Redesigning a minibinder against a DUF4440 protein

The surface this binder covers includes a helical stretch, the loop that follows it, and neighboring strands and turns. It belongs to a DUF4440 domain-containing protein from Alphaproteobacteria. All structures and binding effects described here are computed and would need testing at the bench.

Target: MTTTTPAFAEAVPLEADALHRLLQAWFRAEGTDDPAAIRARFDDGFTMVTPAGKVLTYEQFSGGLPTMRGSRPTLIMQISDVVVRYLDASTALVTYCERQIQDSGTTDRISTALLIARADRPTPMWRHLQETWITP

Starting binder: MSIKLLERRLRKLERRRDELKRRARRADGEEAAELERRIDIIEAQIEIIKEILQEEKEMEKEERRIAREEPRGEGGEHHHHHHHHHRHRRHSHP

Predicted structure:
Amino acid sequence: MTTTTPAFAEAVPLEADALHRLLQAWFRAEGTDDPAAIRARFDDGFTMVTPAGKVLTYEQFSGGLPTMRGSRPTLIMQISDVVVRYLDASTALVTYCERQIQDSGTTDRISTALLIARADRPTPMWRHLQETWITP
Amino acid sequence: MSIKLLERRLRKLERRRDELKRRARRADGEEAAELERRIDIIEAQIEIIKEILQEEKEMEKEERRIAREEPRGEGGEHHHHHHHHHRHRRHSHP
């Protein structure tokens, strides 16, 4: 029995939003001060390219979570325009827009993410993320 | 508010990095290699915070510039800020 592609496809947009609910609360210092729930969303091989072009390993990204807690206390993160660009039974390439609203200003980025399905995990796992600024 | 918080956290990370560098100079073998790995992680965190600080400071400067250039006859009763869109250098940080 193989994992169904329709179930995975439906879970991907939900996961994109769910992660950003966790990140928003973290940046606002709301809820638990334990990063475990955020860390659990990522595959151990996760890598990220920031809008500035820096490549982060999973250790660098994950190890920075305590430092970032509360750093954006008015942050609102809005995810929109989620499009699955490639999909098979275990892999999804997705793009989405992310708006960040703060008292200091509003910024936008478009993101490309690689998510993987794992039988031993309840949600799609973040494997790679690249973010690009959207300029006005 | 967030600028002052991040500046305090940056200073703490810089002190920790400097401490690890001192330990690494006195260490050997596997210990030295592990300390260098930890230093690399902290230096990446330092650079990320510096980028965020630069973005926040640029947004603050742009808001002040826009406020100085508002038209004469400012008798309105509203409290709104003018700002340009942030042009780049955003990070999605944990």

The binder has 94 residues, forming two helices and a histidine-rich tail. Helix 1 lies by target T67 to S71, while helix 2 runs across target K54 to M68 and on toward S104. Every mutation is in the binder, and each mutant is built from and compared with the best design so far, called the working design.

1. L5I+E63R. Binder L5, in helix 1, grazes target G70 and S71, and E63, in helix 2, grazes target D103 and S104. The pair is expected to enhance affinity greatly and becomes the working design. The binder shifts: I5 packs against target S71 and P73, and binder S2 hydrogen-bonds to the S71 backbone. R63 remains peripheral. A better seat for helix 1 is the likely reason, although removing a negative charge near target D103 could also help.

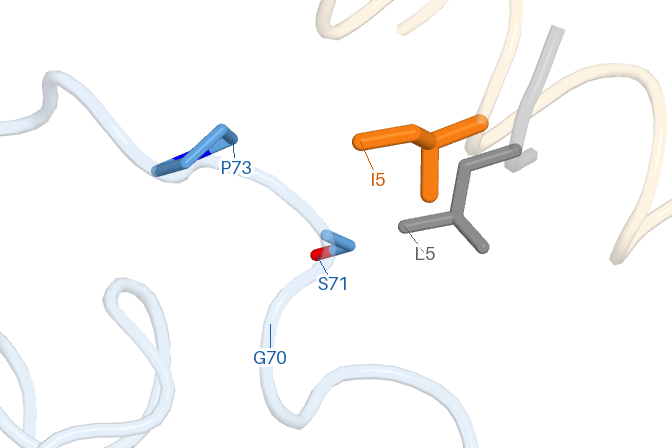
L5I beside target G70, S71 and P73, with the old side chain gray, the new one orange and target residues blue. Each close-up shows one of several predicted models, with close polar atoms joined by dashes; the text goes by what most predictions agree on, which may be fewer bonds.

2. M59L+E60L+R63Q. In helix 2, M59 lies along target S104 to T107, E60 skims S104, and R63 skims D103 and S104. This mutant is predicted to be helpful, and all three mutations carry forward. In a shifted pose, L59 rests on target S104, G105 and T107, L60 stays marginal, and Q63 hydrogen-bonds to the target D103 backbone. Leucine, less flexible than methionine, may settle more readily on this turn, but the credit is shared.

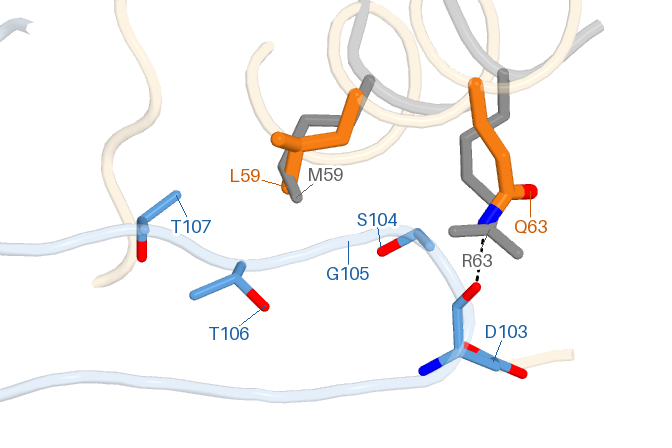
M59L and R63Q with target D103 to T107.

3. L59I+R90Q+H91Y. Binder L59 covers target S104, G105 and T107; in the tail, R90 has no stable partner and H91 brushes target E131. The combination is expected to reduce affinity and is set aside. The pose moves, I59 loses target S104, and binder Q63 loses its backbone bond. Neither new tail residue engages. Isoleucine branches closer to the backbone than leucine and may fit this turn less well.

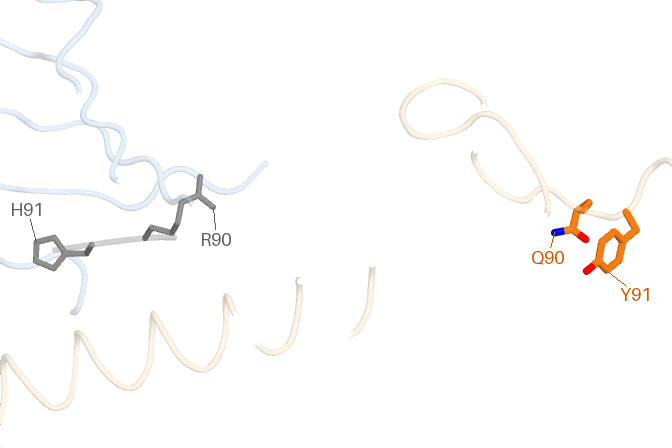
R90Q and H91Y, with the old binder overlaid on the new pose and no target residue near enough to draw.

4. D40H+E55F+Q63R. Along helix 2, D40 hydrogen-bonds to target Q60, E55 leans on target W133, and Q63 bonds to the target D103 backbone. The result is predicted to be very harmful. Yet in the shifted pose H40 and R63 keep those bonds, and F55 packs on target T107 and W133. The contacts do not explain the loss, though the bulk of the new rings might.

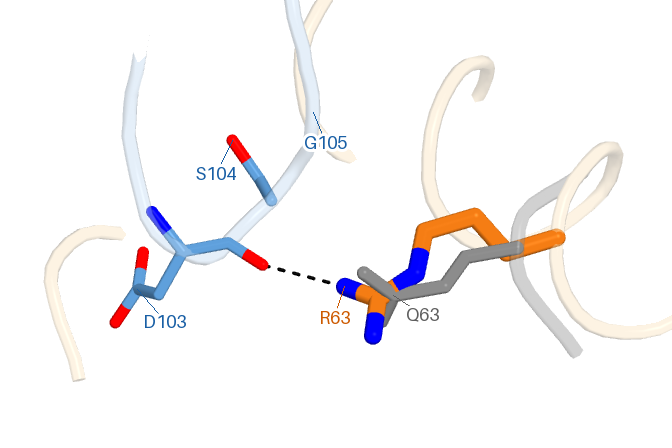
Q63R near target D103, S104 and G105.

5. E56Y+L59Q. Binder E56 forms a salt bridge with target R72 and a hydrogen bond with Q102, while L59 covers the target's S104 turn. A large reduction in affinity is expected. Both new side chains gather at target S104, Q59 through a hydrogen bond, and as the binder shifts its I5 leaves target S71 and P73. Giving up both a charge pair and a nonpolar cover for the turn probably accounts for this.

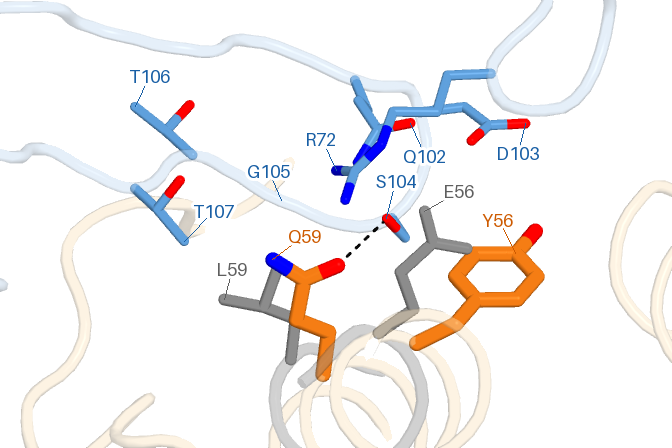
E56Y and L59Q with target R72 and Q102 to T107.

6. E51K+E55F+S92D. In helix 2, E51 lightly meets target T50, A52 and K54, and E55 rests on target W133; tail residue S92 hydrogen-bonds to target R72. Together the mutations are predicted to be severely harmful. No reliable binding arrangement emerges, so new contacts cannot be read. Lysine might repel target K54, and E55F recurs from mutant 4, making it a suspect too.

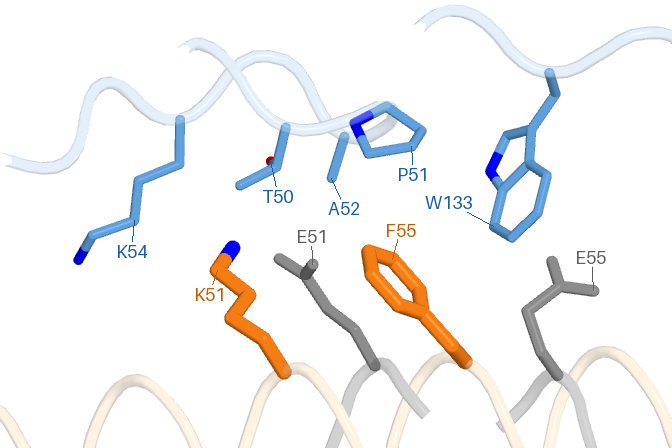
E51K and E55F near target T50, A52, K54 and W133.

7. R37E+I49E+E56S. In helix 2, R37 pairs with target E59, I49 packs against target M68, and E56 engages target R72 and Q102. This set is expected to reduce affinity sharply, and the binder finds no dependable placement. Each mutation offers a plausible cause: E37 faces a like charge, E49 brings a charge to a greasy methionine, and S56 cannot make a salt bridge.

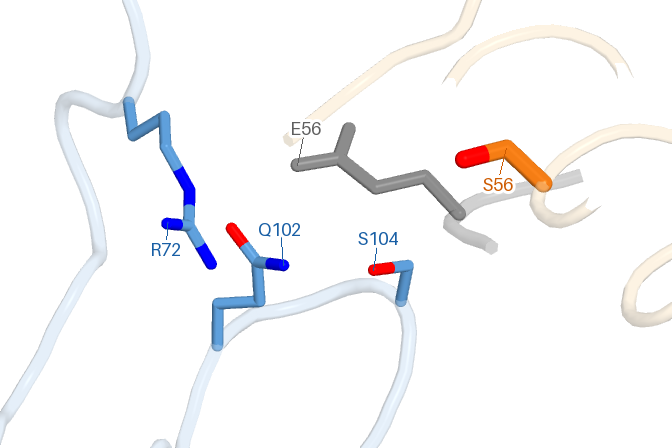
E56S overlaid on the earlier design's pose, with target R72, Q102 and S104.

8. R9A+R37Y+R89K. Binder R9, in helix 1, lies on target T67 and S71 and hydrogen-bonds to the backbone of T67 and R69. R37 pairs with target E59, and R89, in the tail, has no lasting contact. The prediction is that this mutant is harmful. A9 scarcely reaches target T67, Y37 merely packs against target E59, and K89 stays free. Reduced packing at position 9, the lost charge pair, or both may be responsible.

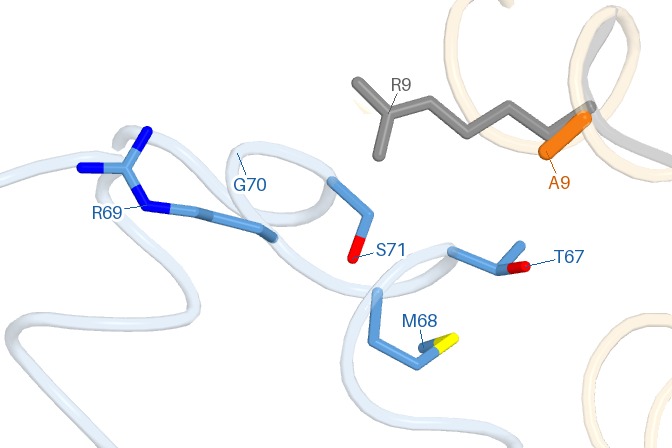
R9A beside target T67 to S71.

9. Q45N+R87N+R90Y. Binder Q45, in helix 2, packs against target G64, while tail residues R87 and R90 have no settled partners. These mutations are expected to enhance affinity and enter the working design. N45 hydrogen-bonds to the target Q60 backbone, N87 brushes target T135, and Y90 stays free. Binder I41 also gains target Q60, and E47 forms a salt bridge with target K54. A shorter side chain at 45 may let the helices fit better, though the tail's loss of positive charge could contribute.

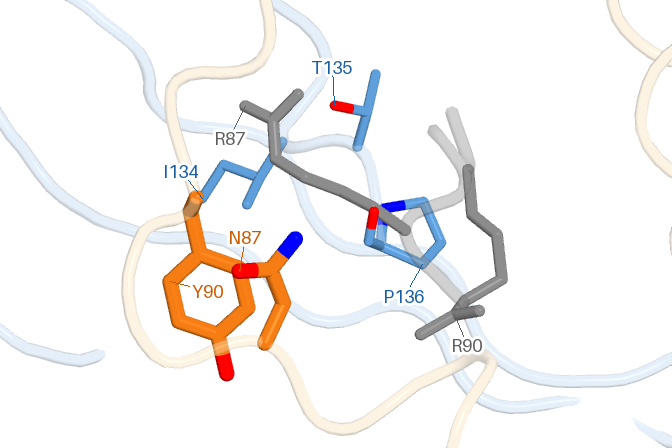
R87N and R90Y near target I134, T135 and P136, with the old binder overlaid on the new pose.

10. D40S+I42V+I52M. In helix 2, D40 hydrogen-bonds to target Q60, I42 makes no steady contact, and I52 grazes target M68 and R72. The mutant is predicted to be harmless but no better, so the working design stands. S40 keeps the bond, V42 stays clear, and M52 packs on both target residues. The pose shifts, exchanging the salt bridge at target K54 for one at target E59, so gains and losses may cancel.

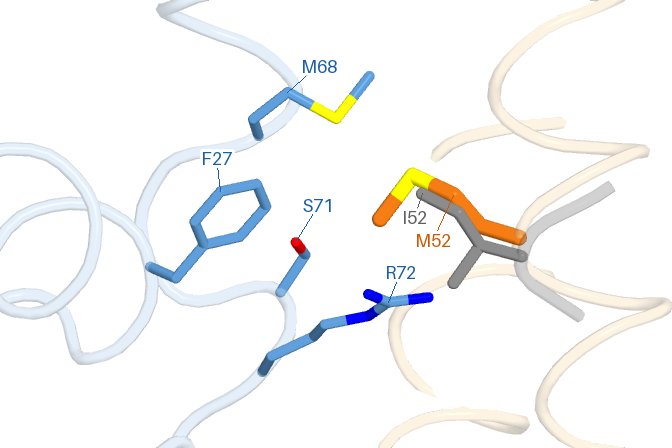
I52M with target F27, M68, S71 and R72.

11. R9Y+E55D. Binder R9 bonds to the backbone of target T67 and R69, and E55 lies against target T107 and W133. Affinity is expected to be greatly reduced. Y9 packs on target T67 and S71 and keeps the R69 bond, whereas D55 hardly reaches W133. Aspartate preserves the charge but is shorter and less favorable in a helix, which may matter here; the ring at position 9 could also be at fault.

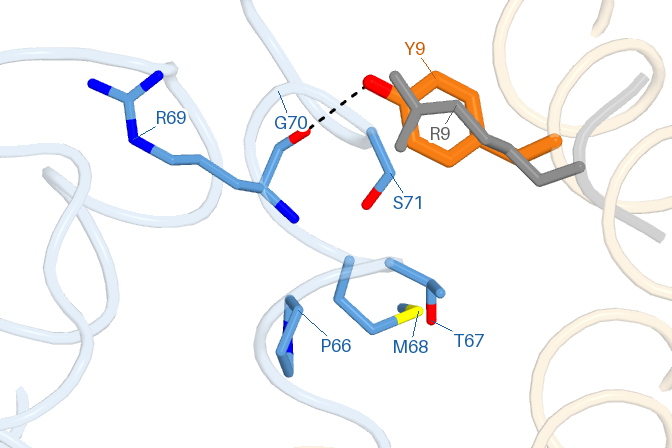
R9Y against target P66 to S71.

12. E47L+I52L. Binder E47 has a salt bridge with target K54, and I52 sits at the edge of target M68 and R72. No real change in affinity is expected, and the pair is not kept. L47 only skims target K54, while L52 and binder I48 pack on target M68. Binder E56 loses its bridge to target R72 but bonds to S104. Extra nonpolar packing may offset the lost charge pairs, so neither bridge looks indispensable.

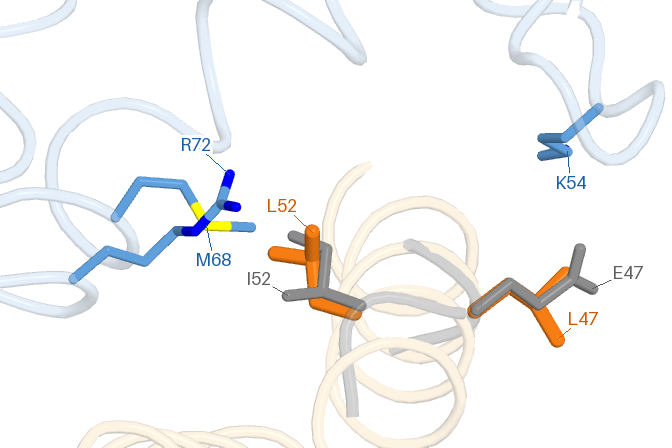
E47L and I52L with target K54, M68 and R72.

13. K61D+Q63R. In helix 2, K61 has no regular contact, and Q63 hydrogen-bonds to the target D103 backbone. The prediction is harmless, without a gain worth carrying forward. D61 remains off the interface and R63 keeps the bond, presumably because either side chain can donate it. This points to D40H or E55F as the trouble in mutant 4.

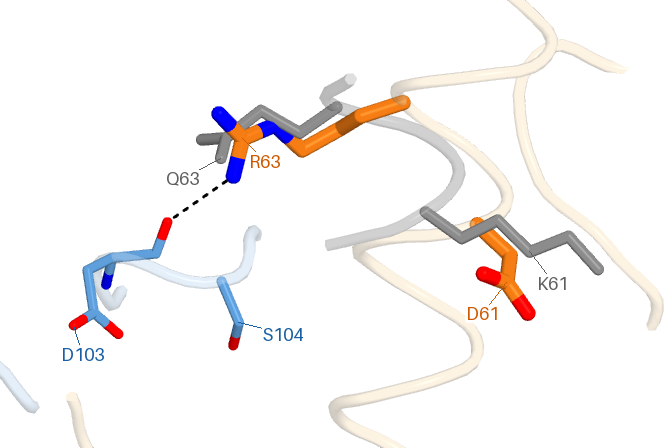
K61D and Q63R with target D103 and S104.

14. K21L+I42V+N45S. Binder K21, in helix 1, and I42 lie off the interface, while N45 bonds to the target Q60 backbone. Affinity is expected to stay about level, leaving the working design in place. L21 and V42 make no stable contacts, and S45 gives up the bond, only brushing target G64. That bond therefore seems dispensable; a compact side chain may be enough opposite the glycine.

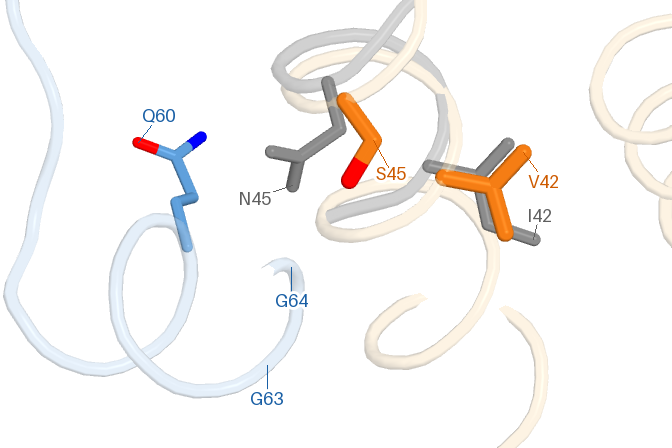
I42V and N45S with target Q60, G63 and G64.

15. S2Q+L13H+H85W. In helix 1, S2 bonds to the target S71 backbone and L13 packs on target T67; tail residue H85 grazes target P136. This trio is predicted to be strongly harmful. Q2 spreads over target S71 to P73 and bonds to Q102, H13 bonds to target T67, and W85 finds no partner. However, binder I5 loses target S71 and P73. The added polar contacts may come at the cost of seating helix 1 well.

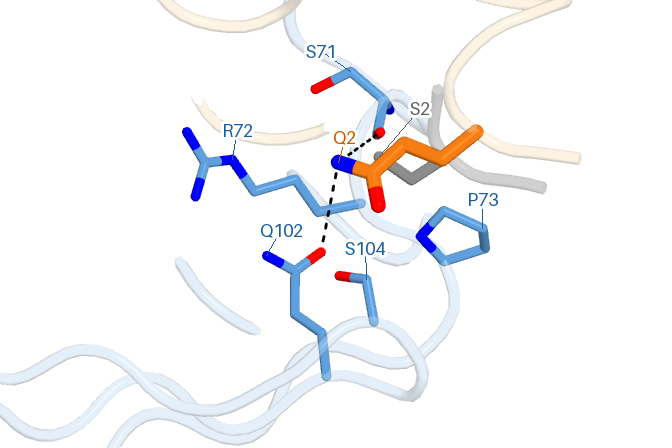
S2Q among target S71, R72, P73, Q102 and S104.

16. R9F+I41S+L59R. Binder R9 bonds to the target backbone at T67 and R69, I41 packs on target E59, Q60 and G63, and L59 covers the target's S104 turn. These changes are expected to reduce affinity drastically. No trustworthy complex is obtained. Removing nonpolar side chains from two separate patches is a likely cause, and a ring at position 9 may add to it.

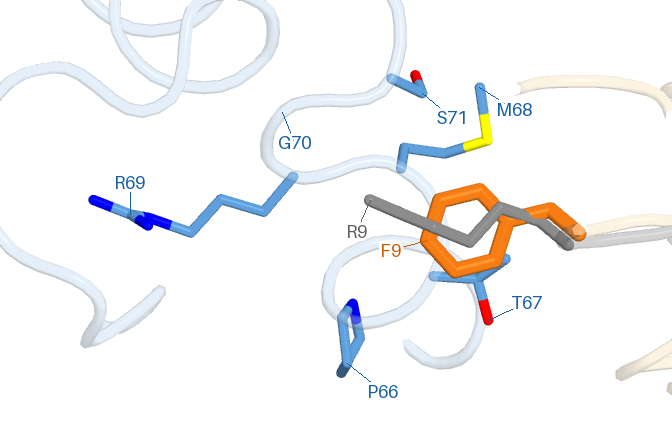
R9F overlaid on the earlier design's pose, with target P66 to S71.

17. R9E+I48V+S92A. Binder R9 bonds to the backbone of target T67 and R69, I48 rests on target L56, and S92 now has no steady partner. The mutant is predicted to be harmless, though not helpful, and is not adopted. E9 packs on target T67 without those bonds, V48 retains target L56, and A92 stays free. Position 9 may need a flexible chain that reaches T67 more than it needs a positive charge.

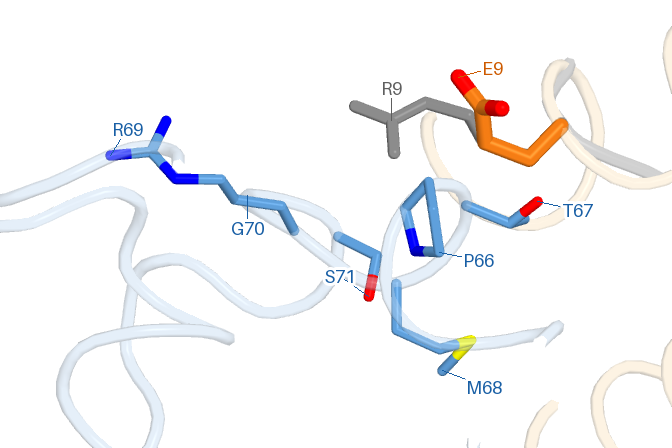
R9E beside target P66 to S71.

18. N45S+R65Q+Y90R. Binder N45 bonds to the target Q60 backbone, while R65, in helix 2, and Y90, in the tail, lack lasting contacts. Expected affinity is essentially unchanged, and so is the working design. S45 again brushes target G64, Q65 and R90 stay unengaged, and binder E47 loses its bridge to target K54. Since restoring R90 is tolerated, R90Y probably did not drive the gain in mutant 9.

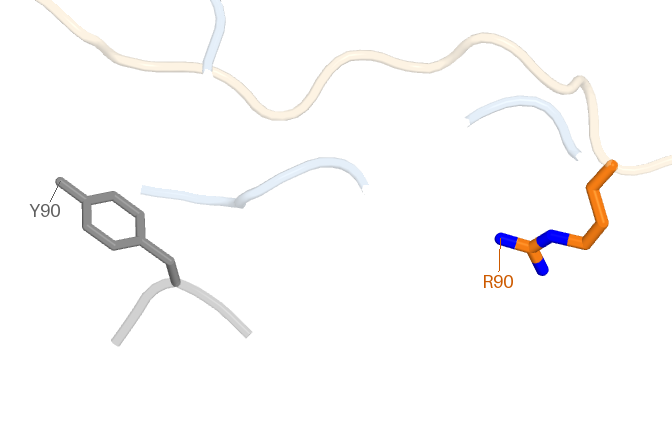
Y90R, with the old binder overlaid on the new pose and no target residue within drawing range.

19. Q63R+H83A. Binder Q63 bonds to the target D103 backbone, and tail residue H83 makes no consistent contact. This pair is predicted to be harmless but brings no advantage, so it is left out. R63 retains the bond and A83 packs on target P136, a contact apparently too minor to matter.

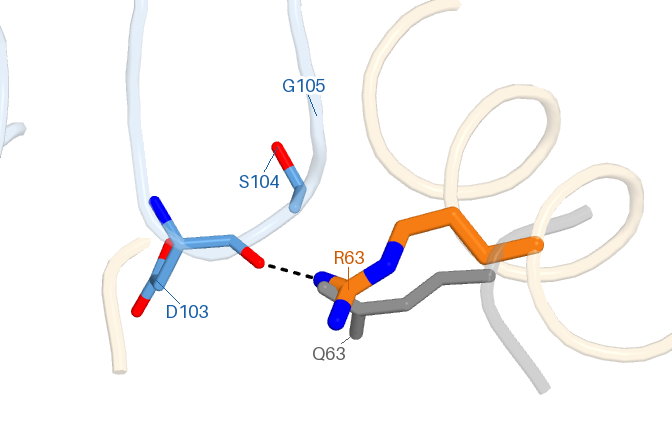
Q63R alongside target D103, S104 and G105.

The best design overall is mutant 9, which differs from the start by L5I+Q45N+M59L+E60L+E63Q+R87N+R90Y. Its interface is modelled with confidence, and its predicted affinity is much higher than the starting binder's.

Final binder: MSIKILERRLRKLERRRDELKRRARRADGEEAAELERRIDIIEANIEIIKEILQEEKELLKEQRRIAREEPRGEGGEHHHHHHHHHNHRYHSHP

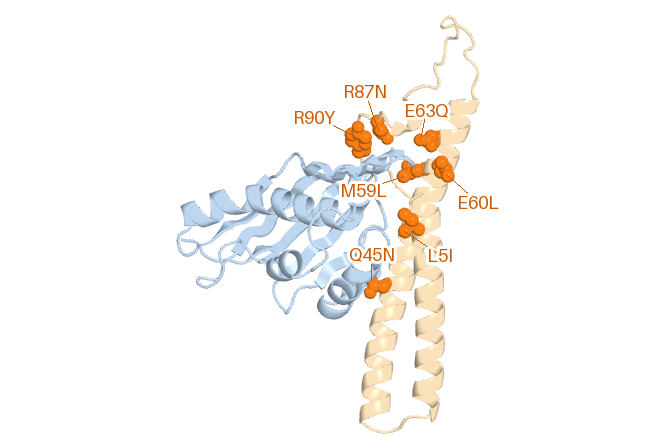
The final complex, with the target pale blue, the binder pale orange and side chains that differ from the start as orange spheres.

The predictions favor nonpolar packing spread over both helices, though no mutation was tested alone. Binder I5 sits on target S71 and P73, L13 on T67, I41 on the target helix around Q60, I48 on L56, I49 on M68, and L59 on the S104 to T107 turn. Among the polar positions, they favor glutamate at 55 beside target W133 and at 56 near target R72 and Q102. Position 45 suits a compact asparagine or serine, 63 a donor such as glutamine or arginine for the target D103 backbone, and 9 a flexible arginine or glutamate.

The changes to avoid, each seen only in combinations predicted to be harmful, are rings at binder 9, 55 or 56, shorter side chains at 55 or 56, polar replacements at 41, 49 or 59, isoleucine at 59, and anything that lifts I5 off the target. Individual salt bridges and tail contacts appear less decisive than keeping both helices seated.